The site on this target, a Thoeris protein ThsB TIR-like domain-containing protein from Methanomicrobiales, poses a problem of mixed chemistry. Its helices display hydrophobic Y39, L40, L55 and M58 among charged R23, K46, K54 and D62, and an adjoining loop adds both polar and aromatic groups. A binder must cover the greasy surface without stranding polar atoms away from water.

Target sequence: MPKKVFFCIANQDMNDIRINIVRSHKITHENHGGFFPPYLWEAAAKSGDDSIRKLIDMQIQDSSVSAVLIGTNTYTQRWVKYEIFRSMKKGNKLLGIHINGIEGRDGRGKSLGPNPFSYLGFLYSPDGTEFIPHEYVNEEWVPFKDIPAYKVKEVPEQHRNKIITLTKIAKTYDWVADKGPANFSRWIE

Starting nanobody: QVQLVESGGGLVQAGGSLRLSCAASGYISDKSTFGWFRQAPGKEREGVAAMVPRVDLNLYADSVKGRFTISRDKGKNTVYLQMDSLKPEDTATYYCAATSSGSVSLEFDHWGQGTQVTVSS

Here is the predicted structure of the unmutated complex.
């Protein structure tokens, strides 16, 4: 079956032309990749967090790949963090793509922004049976409260009781520098 | 192939009500998302209401919440927009839209031609 890609996009980036350039790629059109339209997001946000979670969970459930489209402030966005951890819990392949090297309508790129995977991580519980999402905020690692700890197959002791950043499990590419139009299909394999 | 046809538009006094209908021909999954959109002259098209059956959500734009109700006739391919307490700013062309049959995307692939709603003072 073709891979179905869910794009994790910061709310402030949803109307950026760069999003449309990546989403216009042939493979994403044919795969019916998930996208969270701004007006549905706005309506769901006013209905409460549970409505947003339901919409995100629905789109992740039907995908096999989650691609984080990285803008300037993506790494700080609560719902992007939720989408990332929820994608991991579901078992999706996870990758990041810096998009700000793409020229905007003014013919220029903009600040690439930090890699979100450097600001997200996890702990395994002392007995190795629980996965505990964490985020790096205010110079410390704290539990990411939007995703409760969940059970996993027991892991070796060497992996327990330390933060593992998501940079260790997910690759990050640059759409321009890494020739995204030619290579995107390989990135999501 | 799915075709969507809106009806029920017209001229109404402020404070009045209208009920828009969207009849779908062809196969549409009972899991498909339906939406109502509107566009006033000189403005961008905006979402008004959506029905997301897969997760049992009905969603509304803030400007219409409490006044408009989206619903679907069970067993039929007809979606409705009940519009109560209408205001002049509700004047627009109203469009029905649906996601692809069995679609998991929230992108609307099928659109109707639109029906005009005019609310006079």
């Amino acid at each position: 079956m073709p891979k179905k890609v869910f794009f994790c996009i910061a709310n402030q980036d949803m109307n950026d032309i760069r999003i449309n350039i990546v989403r216009s790629h042939k493979i994403t059109h044919e795969n019916h990749g998930g996208f969270f339209p701004p007006y549905l997001w706005e309506a769901a946000a006013k209905s409460g967090d549970d409505s947003i979670r339901k919409l995100i969970d629905m789109q992740i459930q039907d995908s096999s790949v989650s691609a984080v489209l990285i803008g300037t402030n993506t790494y700080t966005q609560r719902w992007v963090k939720y989408e990332i951890f929820r994608s991991m819990k579901k078992g999706n392949k996870l990758l990041g793509i810096h998009i700000n090297g793409i020229e905007g309508r003014d013919g220029r790129g903009k600040s690439l922004g930090p890699n979100p995977f450097s600001y997200l991580g996890f702990l395994y519980s002392p007995d190795g049976t629980e996965f505990i999402p964490h985020e790096y905020v205010n110079e410390e690692w704290v539990p990411f409260k939007d995703i409760p700890a969940y059970k996993v197959k027991e892991v070796p002791e060497q992996h327990r009781n330390k933060i593992i950043t998501l940079t260790k499990i997910a690759k990050t590419y640059d759409w321009v520098a890494d020739k995204g139009p030619a290579n995107f299909s390989r990135w999501i394999e | 192939q799915v075709q969507l046809v809106e009806s029920g538009g017209g001229l109404v006094q402020a404070g009045g009500s209208l009920r828009l209908s969207c009849a779908a021909s062809g196969y549409i999954s009972d899991k498909s998302t339906f939406g109502w959109f509107r566009q006033a002259p000189g403005k961008e098209r905006e979402g008004v209401a959506a029905m997301v059956p897969r997760v049992d959500l009905n969603l509304y734009a803030d400007s219409v919440k409490g006044r408009f109700t989206i619903s679907r006739d069970k067993g039929k391919n007809t979606v409705y927009l009940q519009m109560d307490s209408l205001k002049p700013e509700d004047t627009a062309t109203y469009y029905c839209a649906a996601t692809s049959s069995g679609s998991v995307s929230l992108e609307f692939d099928h659109w109707g031609q639109g029906t005009q709603v005019t609310v006079s003072s």

Numbering is sequential along each chain and follows no antibody scheme. All binding verdicts here rest on interfaces assessed in predicted structures, with nothing measured. Each mutant is made from the best design so far, called the parent.

## Mutant 1

L57->I/L106->I/F108->W alters three hydrophobic binder residues. L57 in CDR2 rests on target S51, K54 and L55. In CDR3, L106 meets target F36, P37, L40, M58 and Q59, and F108 meets Y39. Versus the parent, this mutant is probably the weaker binder. I57 keeps only target L55, while I106 and W108 merely graze the surface, suggesting that shape matters even among similar side chains.

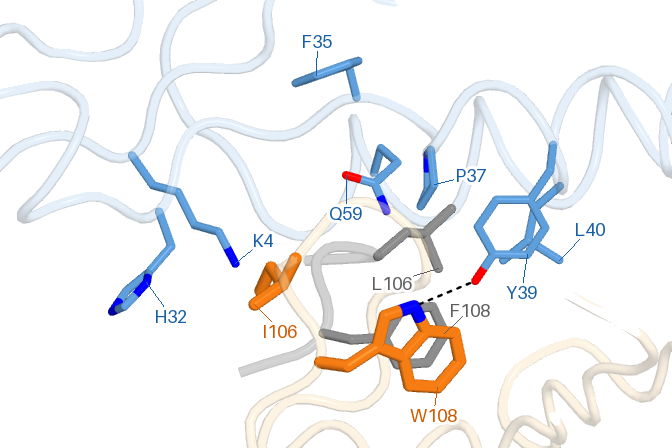
L106->I/F108->W near target F35, P37, Y39 and L40, with old side chains gray, new ones orange and target residues blue. Only one of the repeated predictions is pictured each time, with dashes for its possible hydrogen bonds; the text follows the consensus of the predictions, so the two can differ.

## Mutant 2

V52->S/R54->W/E107->A replaces a valine lying against target L55 and M58, along with the salt-bridge partners of target D62 and R23. The mutant is predicted to lose much of its affinity. No reliable pose emerges, so the cost cannot be divided between lost packing and lost charges.

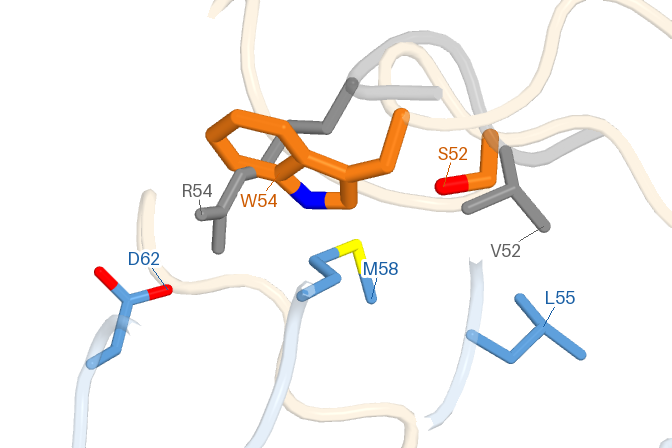
V52->S/R54->W laid onto the parent's pose, near target L55, M58 and D62.

## Mutant 3

L57->P changes only the leucine touching target S51, K54 and L55. With this replacement, the complex is expected to form far less readily. The binder cannot be placed with confidence. Proline has less reach than leucine and constrains the backbone, and either could unsettle CDR2.

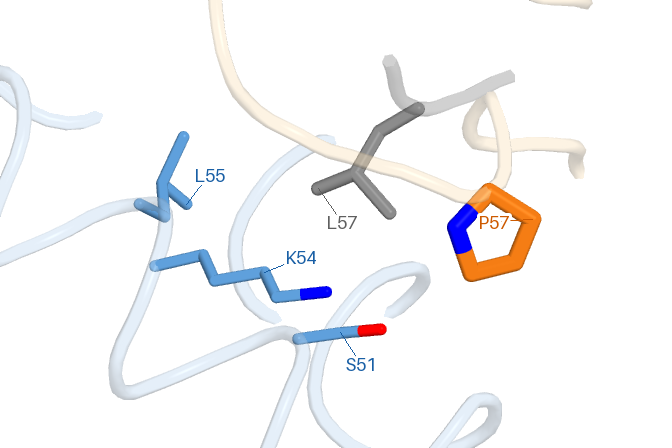
L57->P beside target S51, K54 and L55.

## Mutant 4

R54->F/V55->S/F108->I affects the arginine paired with target D62, the valine on target K54 and M58, and the ring against target Y39. The combination is a large predicted loss for binding. Its geometry is uncertain, though removing a charge while trimming two hydrophobic side chains is a plausible cause.

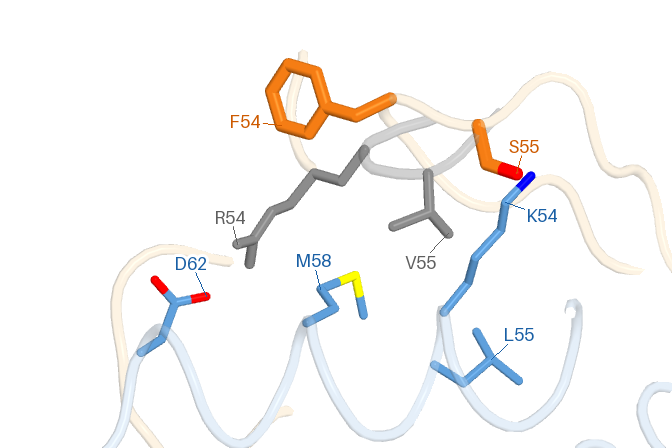
R54->F/V55->S laid onto the parent's pose, near target K54, M58 and D62.

## Mutant 5

V104->A shortens a CDR3 residue that leans on target D62. In the model, this mutant engages the target more strongly than the parent does, and it becomes the new parent.

A104 touches target M58 and D62 and forms a backbone hydrogen bond to the latter, while binder L106 gains target L55. The smaller side chain probably lets the backbone approach more closely. The gain comes despite the loss of two salt bridges, from binder R54 to target D62 and from binder D62 to target K46.

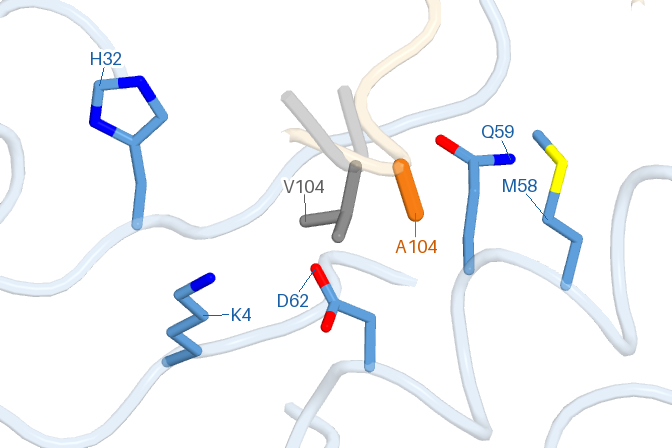
V104->A near target M58, Q59 and D62.

## Mutant 6

V52->L/L59->V/A104->N changes that alanine, the valine on target L55 and M58, and the leucine on target A43 and A44. The probable result is severe impairment. No dependable pose shows why, but asparagine may crowd the close approach that alanine allows.

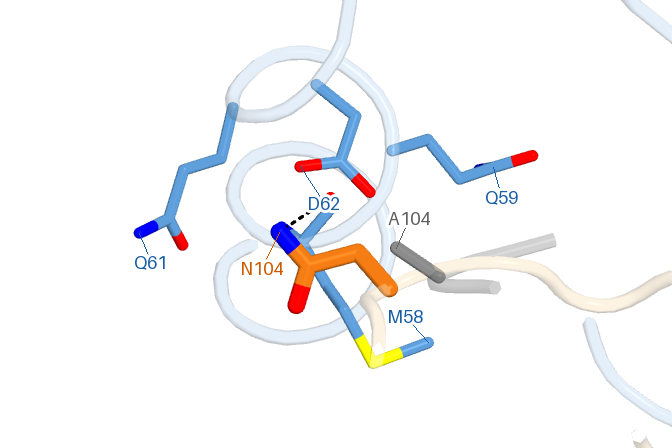
A104->N near target M58, Q59, Q61 and D62.

## Mutant 7

L57->S puts a small hydroxyl-bearing residue where leucine covers target S51 and L55. Versus the parent, it is probably a much weaker binder. Its placement is unresolved, and serine is likely too short and polar to shield target L55.

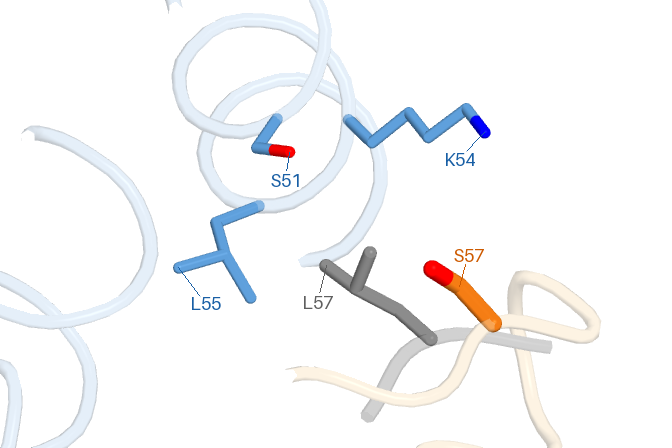
L57->S beside target S51, K54 and L55.

## Mutant 8

S105->R enlarges a CDR3 residue that only skims target G33 and G34. The mutant is expected to keep about the parent's affinity and is not carried forward. Arginine just brushes target H32, so it probably stays mostly in water. Both lost salt bridges return without evident benefit.

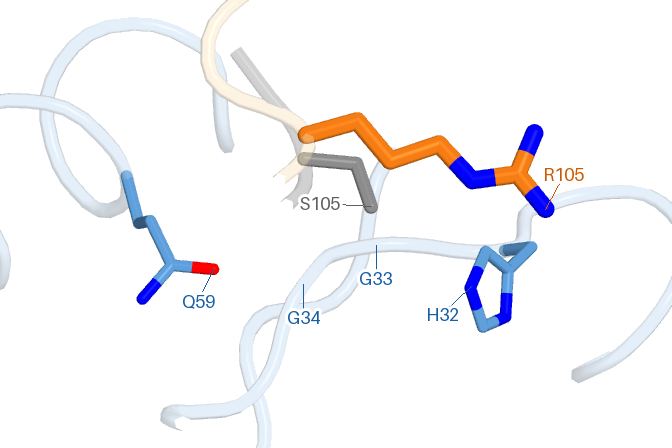
S105->R near target H32, G33 and G34.

## Mutant 9

L57->H offers target S51 and L55 an imidazole ring in place of leucine. If the binder takes this replacement, the complex is predicted to form much less readily. No convincing pose results. Histidine has bulk, but a flat, polar ring seems a poor partner for the target's leucine.

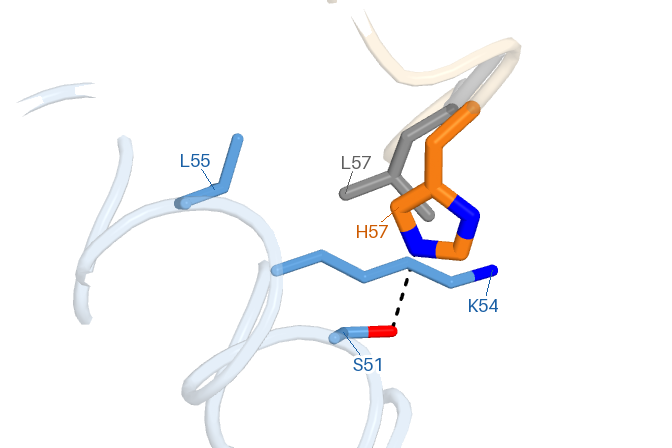
L57->H beside target S51, K54 and L55.

## Mutant 10

L57->I/L106->Y/F108->S replaces the leucine on target S51 and L55, the leucine among target P37, L40, L55, M58 and Q59, and the ring on target Y39. Together they are a heavy computed loss for binding.

I57 retains only target L55, Y106 only target P37, and S108 finds no lasting partner. Binder A104 also loses its contacts, although both salt bridges return. Tyrosine may be too large for the leucine's niche, pushing CDR3 away.

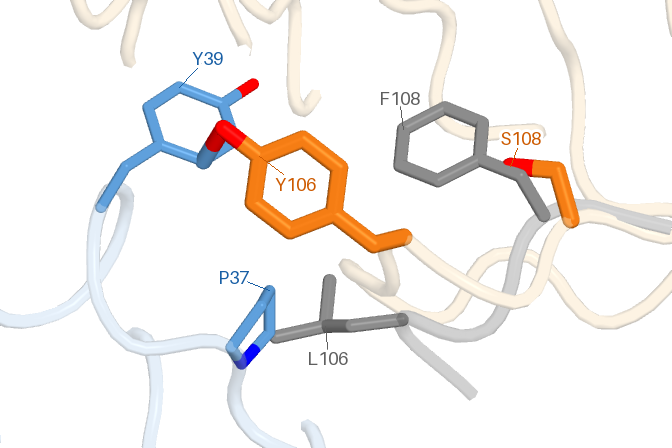
L106->Y/F108->S near target P37 and Y39, with the parent laid onto the new pose.

## Mutant 11

L57->N/S103->D/S105->R changes the leucine on target S51 and L55, plus two serines in glancing contact with target D62 and with G33 and G34, respectively. This mutant is predicted to engage the target far less strongly than the parent, and its pose is uncertain. Since S105->R alone is about neutral, suspicion falls on the polar N57 or on repulsion between binder D103 and target D62.

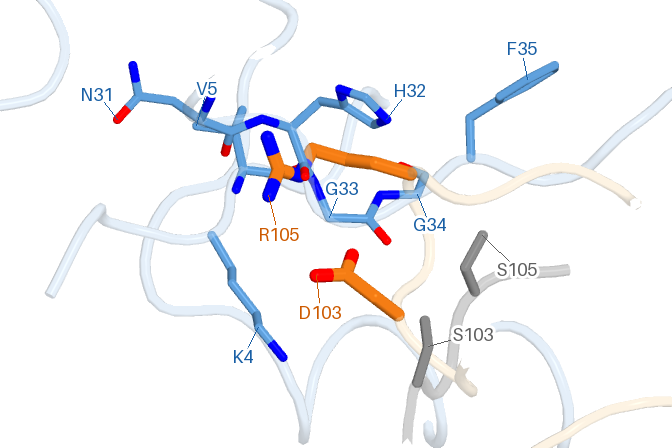
S103->D/S105->R laid onto the parent's pose, near target K4, N31, H32 and G33.

## Mutant 12

V55->Y/L57->F/L59->N remodels the CDR2 strip spanning target K54, M58, S51, L55, A43 and A44. The prediction is a major impairment, with no settled binding position. Two added rings may overfill the space, while asparagine suits the target's alanines poorly.

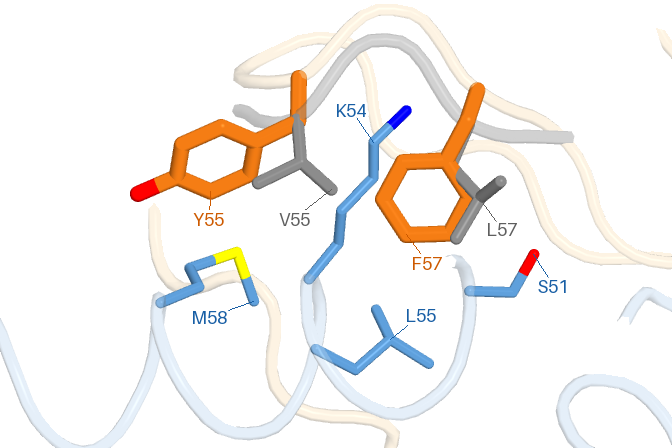
V55->Y/L57->F laid onto the parent's pose, near target S51, K54, L55 and M58.

## Mutant 13

S103->G removes a side chain that hardly reaches target D62. The mutant is probably about as good a binder as the parent, which is retained. Glycine stays equally marginal, the two salt bridges reappear, and binder L106 loses target L55. The serine hydroxyl seems to contribute little in this parent.

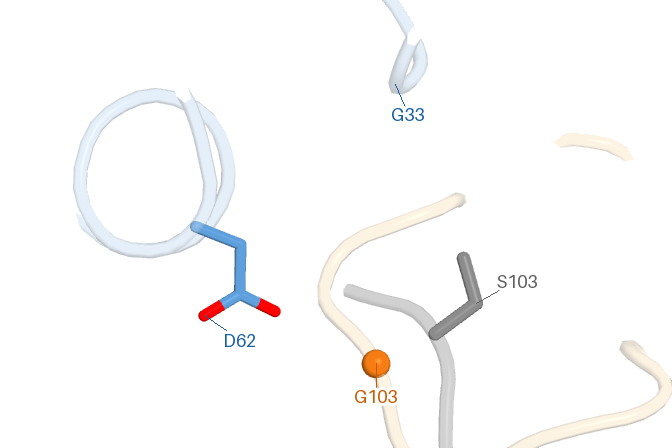
S103->G near target G33 and D62.

## Mutant 14

L57->P recurs, now in the A104 parent, where the leucine touches target S51 and L55. The mutant is expected to lose affinity sharply and again lacks a trustworthy pose. The improvement in CDR3 apparently cannot offset this change in CDR2.

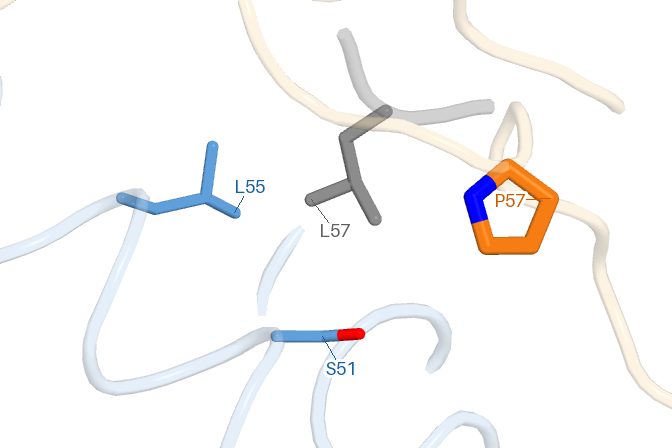
L57->P laid onto the parent's pose, beside target S51 and L55.

## Mutant 15

V52->F/L106->I/F108->P replaces the valine on target L55 and M58, the leucine among target P37, L40, L55, M58 and Q59, and the ring on target Y39. With these replacements, the complex is predicted to form far more readily, and the mutant becomes the parent.

F52 spans target L40, L55 and M58. I106 gives up L55 and M58 and lies against target F36, P37, L40 and Q59, while P108 makes no persistent contact. Binder V55 gains a backbone hydrogen bond to target K54, and both salt bridges return. A104 leaves target M58, and its backbone now bonds to target N31 instead of D62.

The phenyl ring plausibly covers what isoleucine vacates, which could explain why L106->I fares differently here than in mutant 1. None of the three is tested alone, however, so the credit belongs to the set.

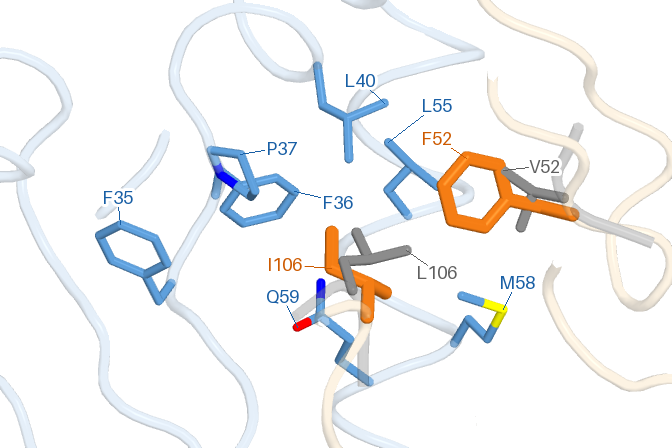
V52->F/L106->I near target F36, P37, L40, L55, M58 and Q59.

## Mutant 16

L57->I/S103->D/A104->L alters the leucine on target S51 and L55 and two residues now hydrogen-bonded to target N31. This is a large predicted loss for binding, with no well-defined pose. Added charge and bulk may disrupt the CDR3 hydrogen bonds, and isoleucine may again cover less of the helix.

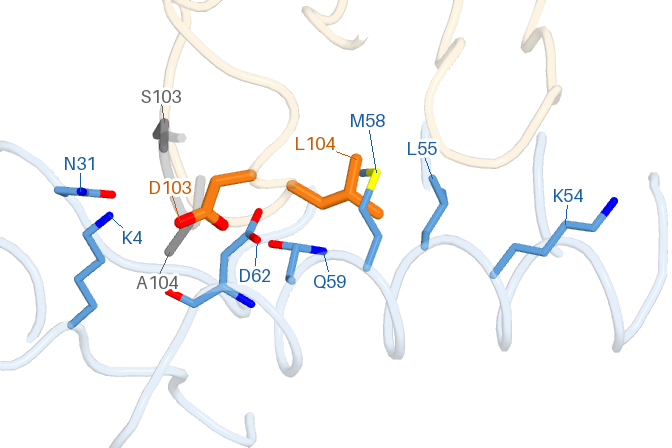
S103->D/A104->L laid onto the parent's pose, near target K4, N31, M58 and D62.

## Mutant 17

A104->G removes the methyl group from a residue nestled against target H32 and D62. As modelled, the mutant engages the target less strongly than the parent. Its backbone bonds to target D62 instead of N31, and the hydrogen bonds from binder G102 to target K4 and from binder S103 to target N31 disappear. The methyl probably helps hold the loop in position.

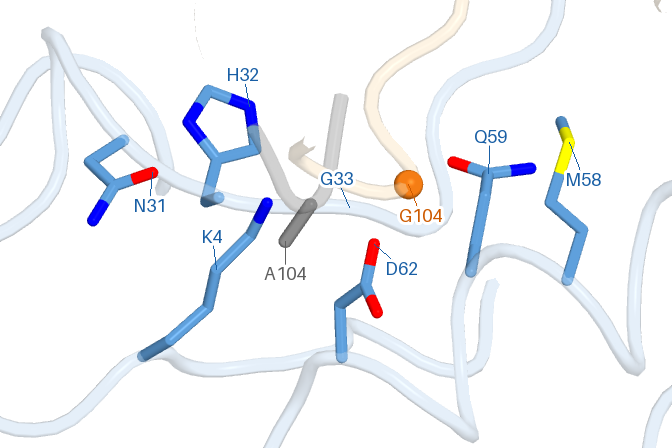
A104->G near target K4, N31, H32 and D62.

## Mutant 18

A104->H puts a ring at the same spot beside target N31, H32 and D62. The verdict is probable impairment. Histidine keeps only target D62, and the same two neighboring hydrogen bonds vanish. With both a smaller and a larger residue falling short, alanine appears to match the available space.

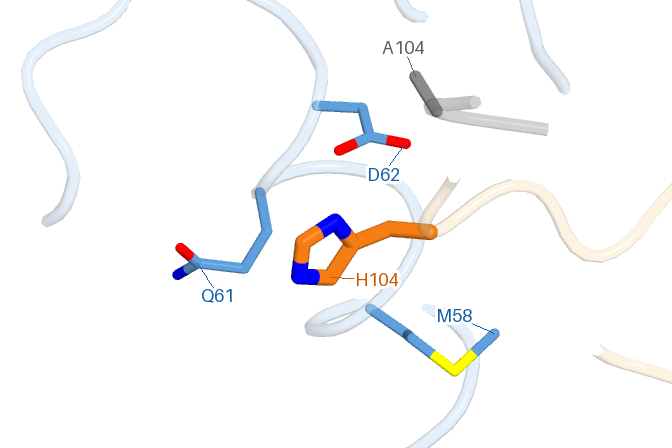
A104->H near target M58, Q61 and D62, with the parent laid onto the new pose.

## The resulting design

The best design is mutant 15, which carries V52->F/V104->A/L106->I/F108->P relative to the start. Its interface is confidently modelled, and it is predicted to bind far better than the starting nanobody.

Final sequence: QVQLVESGGGLVQAGGSLRLSCAASGYISDKSTFGWFRQAPGKEREGVAAMFPRVDLNLYADSVKGRFTISRDKGKNTVYLQMDSLKPEDTATYYCAATSSGSASIEPDHWGQGTQVTVSS

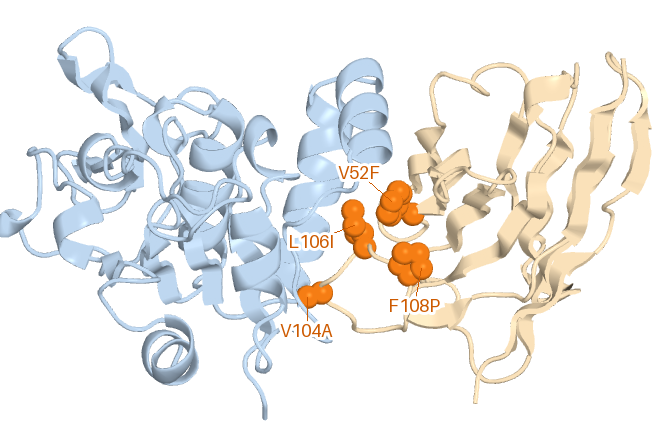
The final complex, with the target pale blue, the binder pale orange and side chains that differ from the start as orange spheres.

The predictions favor a closely fitted hydrophobic cover over target L40, L55 and M58. The best version combines an aromatic ring at binder position 52 with isoleucine at 106 and proline at 108, flanked by aliphatic V55, L57 and L59. Leucine is strongly favored at 57: proline, serine and histidine each cost much predicted affinity, and every combination that replaces it also falls behind.

In CDR3, the models prefer alanine at 104, which appears to support hydrogen bonds to target K4 and N31. Binder positions 103 and 105 tolerate glycine and arginine, respectively, in an earlier parent, but gain nothing from them. Around the edge, binder F37 covers target Y39, and binder R54, D62 and E107 pair with target D62, K46 and R23. The predictions argue against relying on such salt bridges to make up for lost packing, putting polar residues at 57, or making residue 104 either smaller or bulkier.